A leucine lies on a helix of the target, a CBS domain-containing protein from Gammaproteobacteria, in a hydrophobic patch bordered by charged side chains. A 64-residue minibinder is modelled against this patch.

Target: MKQFSLYDADRVDQLVRPAYFEQLSGDSSAMVVFTDFRVYEPLVIDGTTTAIETENMMKRSHVRLKLVIDSQGSFQGVIALDDLSNSEVIKKVAEGYNREELQVADMMRKRQDLKVFDFHELETMTVSDVLEVLRQYGHQHCLVVEREHHQIRGVISASDIARKLKMDISIQRPPKFAELYLSSLHR

Starting binder: MTLRELFDKAGSPEGFEQALKETVEEKKANGEFDPDLEYYDLDEDKYNQVLIDLWLEEDRKAKQ

Co-folded model of the target and the binder:
């Protein structure tokens, strides 16, 4: 019978990081910043969940996008925190909805209205290409689909890209509000 | 260009922060941000937008 052992951590003090967190550039392959649903479980929500509950859950968990599914698990659309803003809720109330009864399905960006990346085209794009497309599209998130198989393969997120970029510099020097306040007094 | 290279090009954390502040003023001037928005009041989403815009612009300049 083969035996396996554990060892003392002792002098093991260096963390290894993925290379793409340390050397992301505008010329990097878009695949470096692609969240692949074959690797990472997509964050989902049932369309009948209330908008109020959904906003609270997403804010508390720091989640900015969920994929909306029906009771059969079928994809119906996407819901972002921006879709649940006060201004969006006010628009729905003006249409005659009851604020407390608004559901994710009422607020979501519906599947038929979405623009998406093609997975095979994404394989030829850079990070700069992706960010320019997202800027022109006007949304923080965009799905990646494999159109020939009708499959949602993943998501690209401007906020996730920014987070990866910030990791390299935030290790060096975090902001200090007290120091900034004192600096502004000497102006 | 990497973000690390951009950060180092700024010469200091204060230089990098100044570049971000200048980008905020550009976005205020072009109508993307409220003209009354203060840099230290940026939420995370707006901060991330500013960071990306600065990075893309400097990356573009480096290719010219």
């Amino acid at each position: 019978m083969k035996q396996f052992s554990l060892y003392d951590a002792d002098r093991v003090d260096q963390l290894v990081r993925p290379a793409y967190f340390e050397q992301l550039s505008g010329d990097s392959s878009a695949m470096v910043v692609f969240t692949d649903f074959r690797v990472y479980e997509p964050l989902v929500i049932d369309g009948t969940t209330t908008a109020i509950e959904t906003e609270n859950m997403m804010k508390r968990s720091h989640v900015r996008l969920k994929l909306v599914i029906d009771s059969q698990g079928s994809f119906q659309g996407v819901i972002a925190l921006d879709d649940l803003s006060n201004s969006e809720v006010i628009k729905k109330v003006a249409e005659g909805y009851n604020r407390e009864e608004l559901q994710v399905a009422d607020m979501m960006r519906k599947r038929q209205d979405l623009k998406v990346f093609d997975f095979h085209e994404l394989e030829t794009m850079t990070v700069s290409d992706v960010l320019e497309v997202l800027r022109q599209y006007g949304h923080q998130h965009c799905l990646v689909v494999e159109r020939e198989h009708h499959q949602i393969r993943g998501v690209i997120s401007a906020s996730d890209i920014a987070r990866k970029l910030k990791m390299d510099i935030s290790i060096q020097r975090p902001p200090k509000f007290a120091e900034l306040y004192l600096s502004s007094l000497h102006r | 260009m990497t973000l690390r290279e951009l950060f180092d090009k700024a010469g200091s954390p204060e230089g990098f922060e100044q570049a971000l502040k200048e980008t905020v003023e550009e976005k205020k001037a072009n109508g993307e941000f409220d003209p009354d928005l203060e840099y230290y009041d940026l939420d995370e989403d707006k901060y991330n937008q500013v960071l990306i815009d600065l990075w893309l612009e400097e990356d573009r300049k480096a290719k010219q």

That leucine is the target's Leu131. The binder's third helix covers it, while the first helix meets the target's Leu165 and Ile169. Every structure and outcome here comes from computation, and nothing is measured in a laboratory. Each candidate makes one or more swaps in the incumbent, the best design so far. Swapped residues always belong to the binder, and the residues they touch to the target.

Q: Glu14 and Phe16 in the second helix and Tyr40 in a loop have no lasting target contact. What follows from Glu14 to Tyr, Phe16 to Tyr and Tyr40 to Trp?

A: The candidate scores far below the starting design, and its placement is uncertain. The contacts offer no explanation, though the swaps may disturb the binder's own fold.

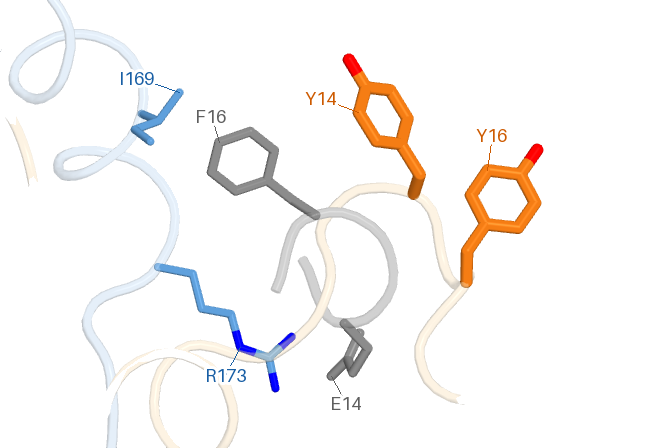
Glu14 to Tyr and Phe16 to Tyr, with old side chains gray, new ones orange, and the target's Ile169 and Arg173 blue. Here and below, any dashes link polar atoms that lie close in one sampled model; the text goes by what most predictions agree on, which may be fewer bonds.

Q: Phe7 in the first helix rests on Ile169. In the third, Glu44 grazes Arg64 and Lys166, and Leu56 lies against Ser128 and Leu131. How do Phe7 to Leu, Glu44 to Phe and Leu56 to Ile fare?

A: They score below the incumbent, with no reliable bound arrangement. Hydrophobic replacements of a different shape may fit less well, but no single swap can be blamed.

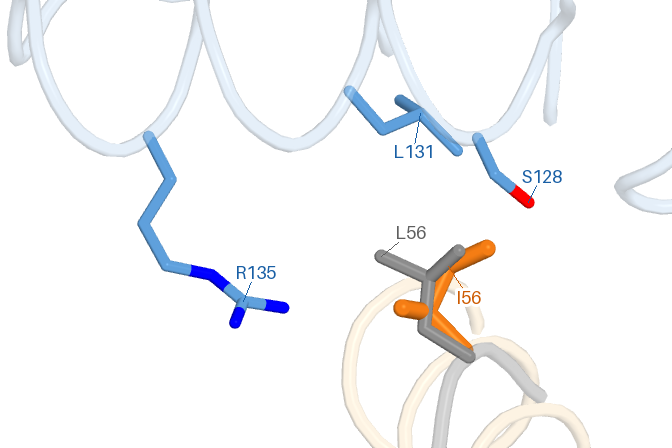
Leu56 to Ile, beside the target's Ser128, Leu131 and Arg135.

Q: What about Phe7 to Ser, Glu17 to Trp and Asp59 to His? Phe7 covers Ile169, Glu17 in the second helix has no regular partner, and Asp59 in the third sits near the similarly charged Asp27.

A: The result scores far below the incumbent and cannot be placed with confidence. Losing the ring over Ile169 plausibly outweighs any relief of charge repulsion.

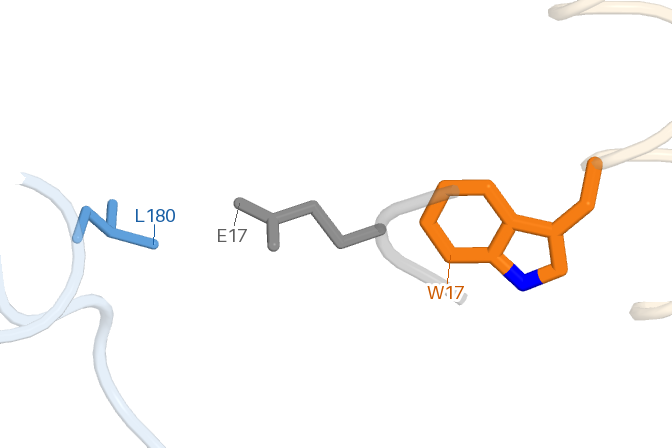
Glu17 to Trp, with the target's Leu180.

Q: In the first helix, Leu3 touches Leu165 and Ile169, and Arg4 touches Asp168 and Gln172. Asp45 in the third forms a salt bridge with Arg64, close to Asp82. What do Leu3 to Gln, Arg4 to Ala and Asp45 to Met do?

A: Together they score far below the incumbent. No dependable complex emerges, perhaps because a hydrophobic contact turns polar while a long side chain and a salt bridge disappear.

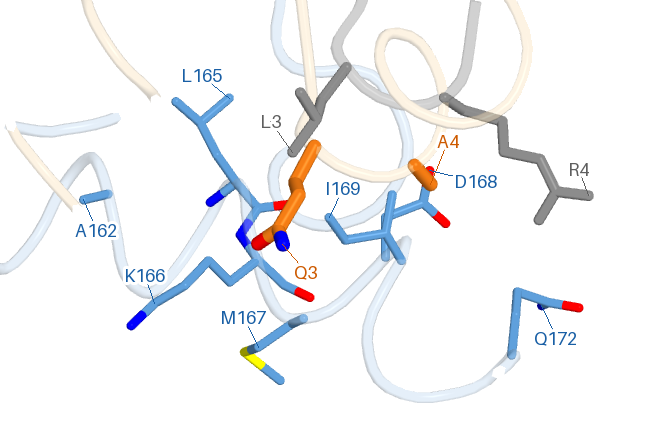
Leu3 to Gln and Arg4 to Ala, near the target's Leu165, Asp168, Ile169 and Gln172.

Q: Trp55 in the third helix spans Ser25, Gly26, Val127, Leu131 and Leu165. Lys63 pairs with Asp27, and Arg4 meets Asp168 and Gln172. Where do Arg4 to Gln, Trp55 to Glu and Lys63 to Arg lead?

A: This candidate scores far below the incumbent, its position unresolved. Glu55 is the likeliest cause, since burying a carboxylate among hydrophobic groups is costly, although the other swaps may contribute.

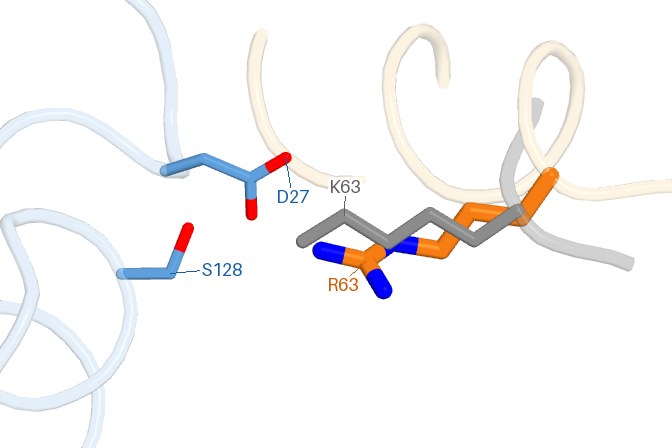
Lys63 to Arg, with the target's Asp27 and Ser128.

Q: Suppose the only swap is Trp55 to Phe, in that same hollow between Gly26, Val127, Leu131 and Leu165. What happens?

A: It scores above the starting design and becomes the incumbent. Phe55 keeps Gly26, Leu131 and Leu165 as the binder shifts. The binder's Met1 gains a backbone-to-backbone hydrogen bond with Gly26, and its Asp59 a hydrogen bond to Ser128. The smaller ring probably lets these neighbours settle while still covering the patch.

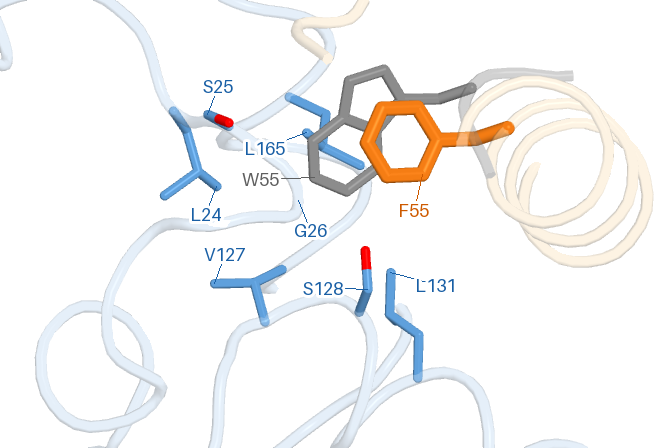
Trp55 to Phe, among the target's Gly26, Val127, Leu131 and Leu165.

Q: Tyr40 has no regular partner, Asp45 pairs with Arg64, and Asp53, also in the third helix, pairs with Arg135. How do Tyr40 to His, Asp45 to His and Asp53 to Glu compare?

A: They score below the incumbent. His40 grazes Arg187, Glu53 keeps its salt bridge, and His45 lies against Gln140 instead of pairing with Arg64. The binder's Thr2 also leaves Gln23, and its Phe7 leaves Ile169. The missing charge pair and packing could both matter.

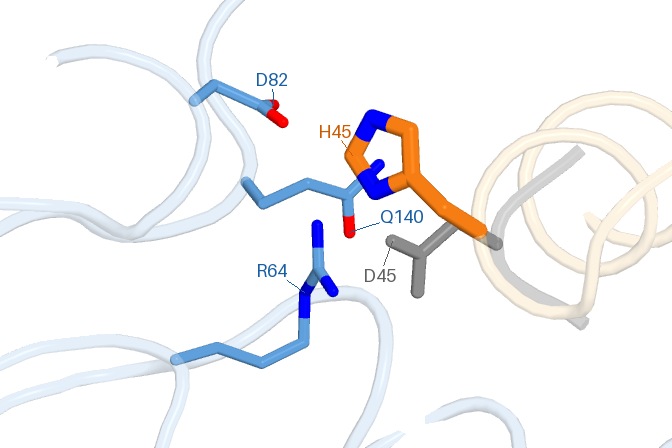
Asp45 to His, with the target's Arg64, Asp82 and Gln140.

Q: Asp59 now hydrogen-bonds to Ser128 while remaining near Asp27. What is the effect of Asp59 to Glu?

A: The candidate scores about level with the incumbent and is not kept. Both the hydrogen bond and the like-charge neighbour remain, so the extra length appears to matter little.

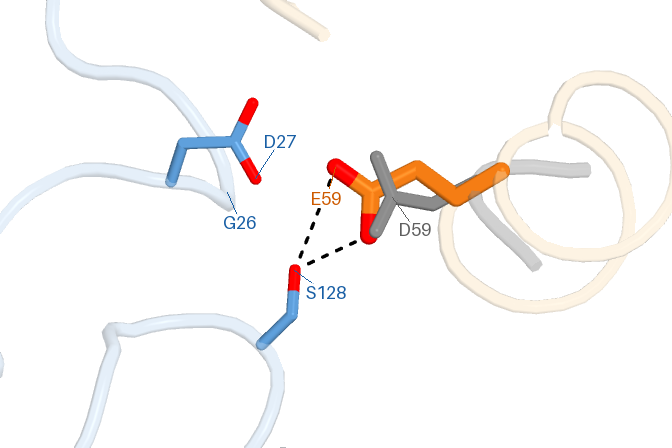
Asp59 to Glu, near the target's Gly26, Asp27 and Ser128.

Q: Asn48 in the third helix touches Ala162 and hydrogen-bonds to Lys166. What does Asn48 to Asp bring?

A: The two designs score about the same, and Asn48 stays. Asp48 still touches Ala162 and forms a salt bridge with Lys166. Elsewhere the binder's Tyr47 gains Arg173 while its Phe7 loses Ile169. These changes may cancel, and an exposed salt bridge often adds little over a hydrogen bond.

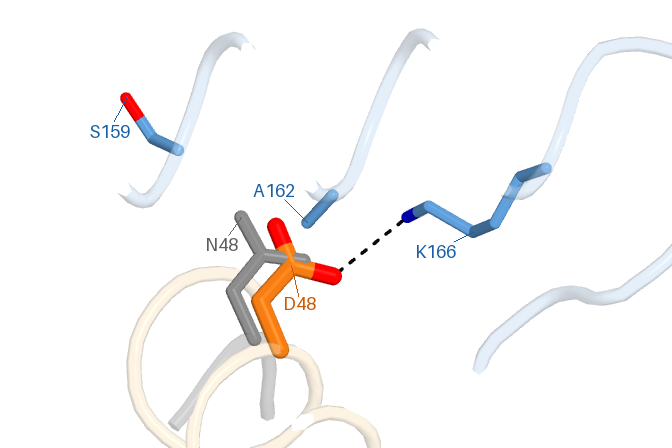
Asn48 to Asp, with the target's Ser159, Ala162 and Lys166.

Q: Phe7 touches Ile169 and Arg173. Ile52 in the third helix meets Leu131, Ala158 and Ala162, and Leu56 meets Ser128, Leu131 and Arg135. What comes of Phe7 to Glu, Ile52 to His and Leu56 to Asn?

A: The trio scores far below the incumbent and yields no trustworthy placement. Polar groups probably give up their water for little return on this hydrophobic surface.

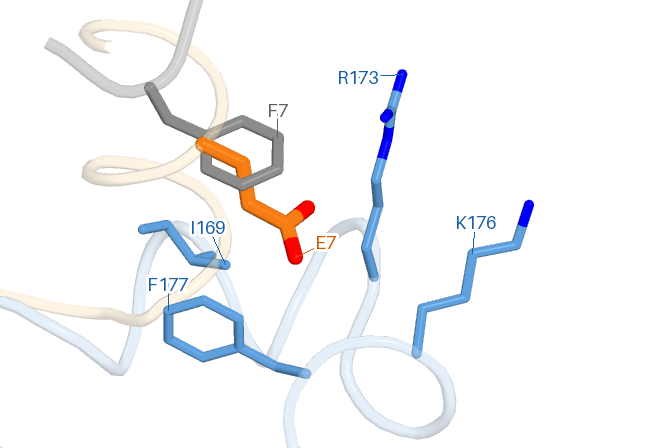
Phe7 to Glu, with the target's Ile169, Arg173, Lys176 and Phe177.

Q: Consider Leu3 to Met, Tyr40 to Asp and Gln49 to Glu. Leu3 touches Leu165, Lys166 and Ile169, Tyr40 has no lasting contact, and Gln49 in the third helix brushes Gln140. How does this candidate do?

A: It scores above the incumbent, and all three swaps carry forward. Met3 keeps Leu165 and Ile169, Asp40 stays free, Glu49 still brushes Gln140, and the binder's Phe16 now reaches Ile169. Flexible methionine may ease packing there, but its share cannot be separated from that of the added acids.

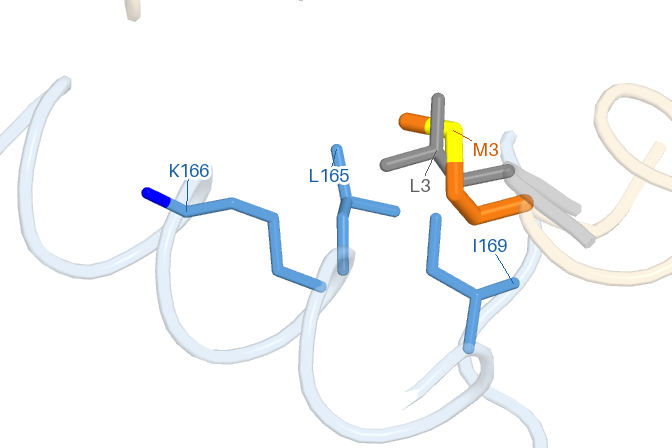
Leu3 to Met, beside the target's Leu165, Lys166 and Ile169.

Q: Thr2, just before the first helix, lies against Gln23 and Ser25. Asn48 meets Ala162 and Lys166, and Glu49 skims Gln140. What results from Thr2 to Tyr, Asn48 to Lys and Glu49 to Leu?

A: This set scores far below the incumbent, leaving the bound arrangement uncertain. Lys48 would put a positive charge beside the target's Lys166, and tyrosine may crowd the loop around Gln23. Either could be responsible.

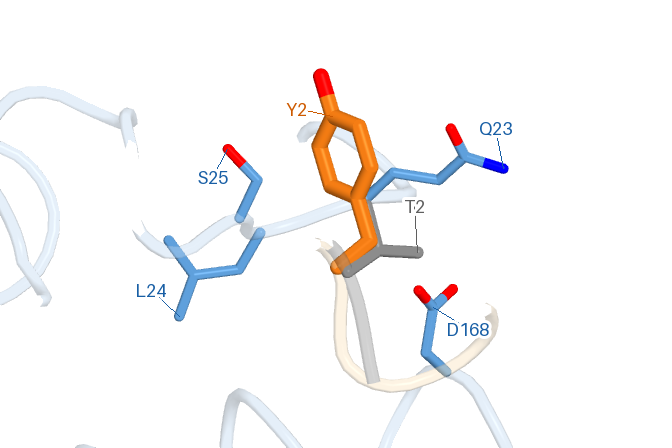
Thr2 to Tyr, with the target's Gln23, Leu24, Ser25 and Asp168.

Q: Phe7 rests on Ile169. What does adding a hydroxyl, through Phe7 to Tyr, change?

A: The candidate scores roughly even with the incumbent, which stands. Tyr7 rests on Ile169 too, suggesting that the shared ring does the work.

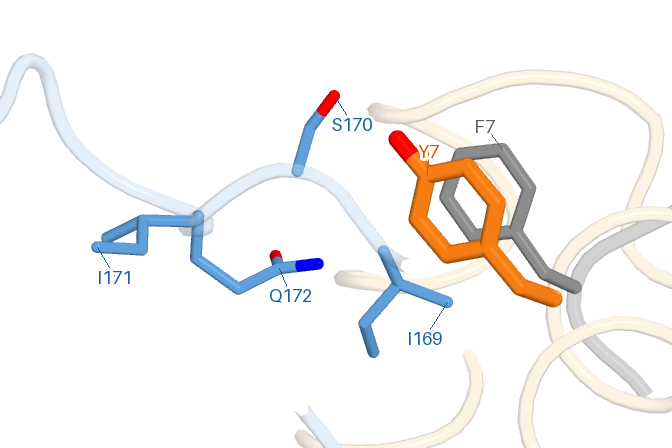
Phe7 to Tyr, near the target's Ile169, Ser170, Ile171 and Gln172.

Q: What if Phe7 to Tyr, over Ile169, comes with Gln18 to Glu and Tyr47 to Phe? Gln18 in the second helix has no regular partner, and Tyr47 in the third just reaches Lys166.

A: Again the score is about level, and nothing is adopted. Tyr7 adds a hydrogen bond to the backbone of Ser170, and Phe47 lies against Ile171 and Arg173. Extra contacts evidently need not improve predicted binding.

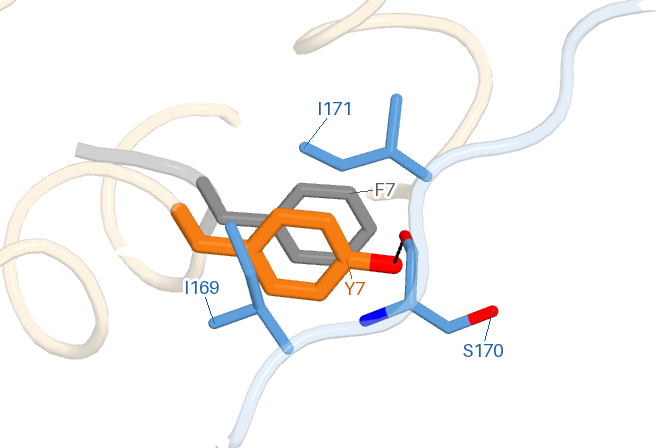
Phe7 to Tyr, with the target's Ile169, Ser170 and Ile171.

Q: Loop residues Tyr39 and Asp41 lack lasting contacts, while Leu56 touches Ser128, Leu131 and Arg135. How do Tyr39 to His, Asp41 to Ser and Leu56 to Phe turn out?

A: They score far below the incumbent. Phe56 trades Ser128 for Glu132, and the binder gains contacts from Arg4 to Asp168, from Ile52 to Ile161 and from Glu57 to Arg135. These apparent gains do not explain the fall. The ring may fit awkwardly, or the loop may lose internal support.

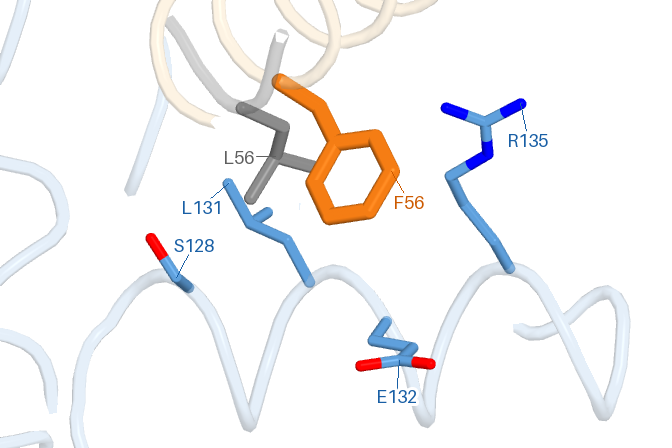
Leu56 to Phe, among the target's Ser128, Leu131, Glu132 and Arg135.

Q: Leu42 in the loop has no regular partner, Tyr47 grazes Lys166, and Phe55 covers Gly26, Leu131 and Leu165. What follows from Leu42 to Ile, Tyr47 to Asn and Phe55 to Leu?

A: The candidate scores far below the incumbent. The binder shifts, with Ile42 brushing His186 and Arg187 and Asn47 meeting Leu185 and His186. Leu55 touches Ser25 and Leu165, but neither it nor the binder's Leu56 reaches Leu131, and Phe7 leaves Ile169. Uncovering these hydrophobic residues is the probable cost.

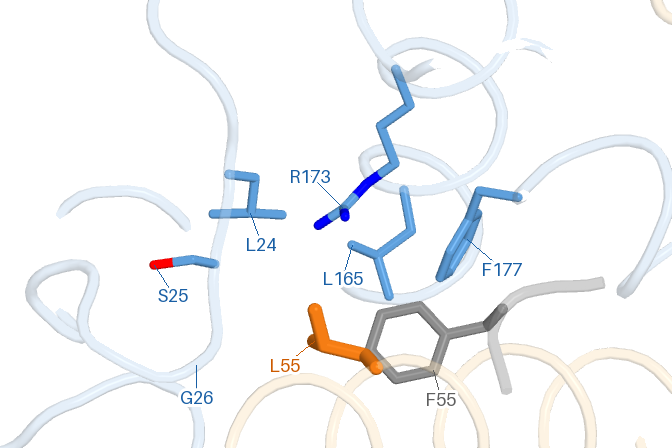
Phe55 to Leu, with the target's Leu24, Ser25, Gly26 and Leu165.

Q: Phe7 sits on Ile169, and Phe55 and Leu56 share Leu131. Where do Phe7 to Ile, Phe55 to Tyr and Leu56 to Tyr land?

A: They score below the incumbent. Ile7 hardly reaches Ile169, Tyr55 keeps Leu131 and Leu165 and hydrogen-bonds to the Gly26 backbone, and Tyr56 meets Leu131, Glu132 and Arg135. The binder shifts, gaining contacts early in its third helix while its Thr2 loses Ser25 and its Phe16 loses Ile169. Thinner cover on Ile169 may outweigh the gains.

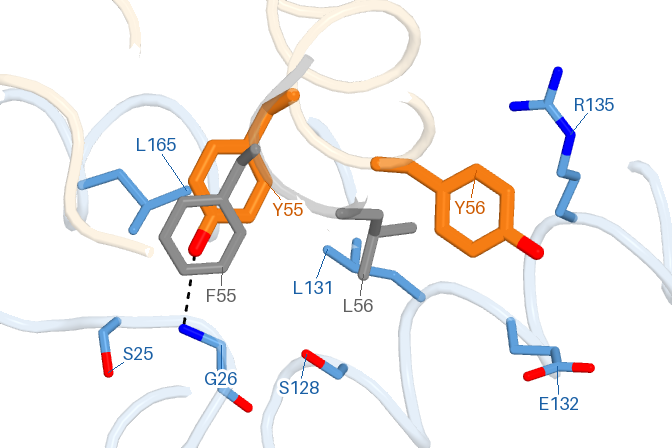
Phe55 to Tyr and Leu56 to Tyr, near the target's Gly26, Leu131, Glu132, Arg135 and Leu165.

Q: Lys9, Glu26 and Glu58, one in each binder helix, make no lasting target contact. What do Lys9 to Ala, Glu26 to Ile and Glu58 to Gly do?

A: The combination scores above the incumbent and replaces it. None of the new residues holds a target contact, yet the binder shifts: its Thr2 gains Leu24, its Glu32 forms a salt bridge with Arg135, and its Tyr47 settles against Lys166. The effect is presumably indirect, perhaps through the arrangement of the helices, and cannot be assigned to one swap.

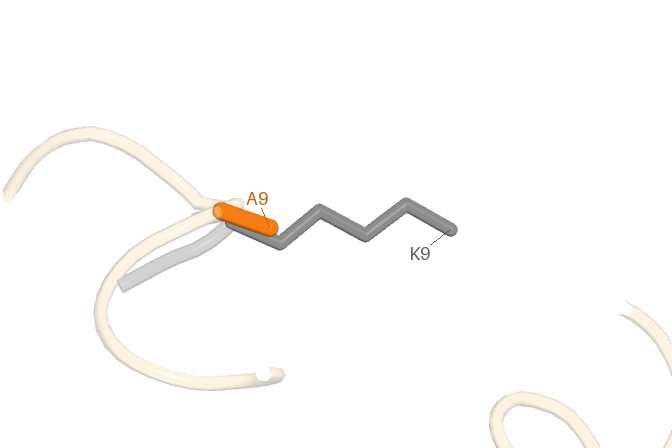
Lys9 to Ala, with no target residue near enough to draw.

This candidate is the best overall, scoring far above the start with a confidently predicted interface. It carries Leu3 to Met, Lys9 to Ala, Glu26 to Ile, Tyr40 to Asp, Gln49 to Glu, Trp55 to Phe and Glu58 to Gly.

Final binder: MTMRELFDAAGSPEGFEQALKETVEIKKANGEFDPDLEYDDLDEDKYNEVLIDLFLEGDRKAKQ

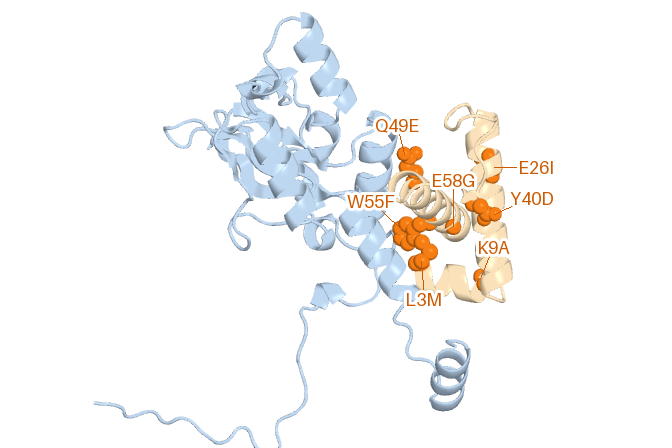
The whole final complex, with the target pale blue, the binder pale orange, and side chains that differ from the start as orange spheres.

The predictions favor a binder that keeps the target's Leu131, Leu165 and Ile169 under well-fitted hydrophobic side chains. On the binder's third helix, that means Ile52, Leu56 and a plain aromatic ring at position 55, where phenylalanine is the only improvement traced to a single swap. On the first helix, it means methionine or leucine at position 3 and phenylalanine or tyrosine at 7, joined over Ile169 by Phe16 from the second.

Around that core, the favored designs match the target's polar rim. Binder Asp45 faces Arg64, asparagine or aspartate at 48 faces Lys166, Glu32 and Asp53 face Arg135, either acid at 59 bonds to Ser128, and Lys63 faces Asp27. The binder's first two residues lie along the target loop from Gln23 to Gly26.

The predictions disfavor candidates with polar side chains in the core, no ring at binder position 7 or 55, a bulky ring at 56, no acid at 45, or lysine at 48, though each warning rests on swaps made in combination. Positions away from the interface also deserve care, since changing them can move predicted binding in either direction.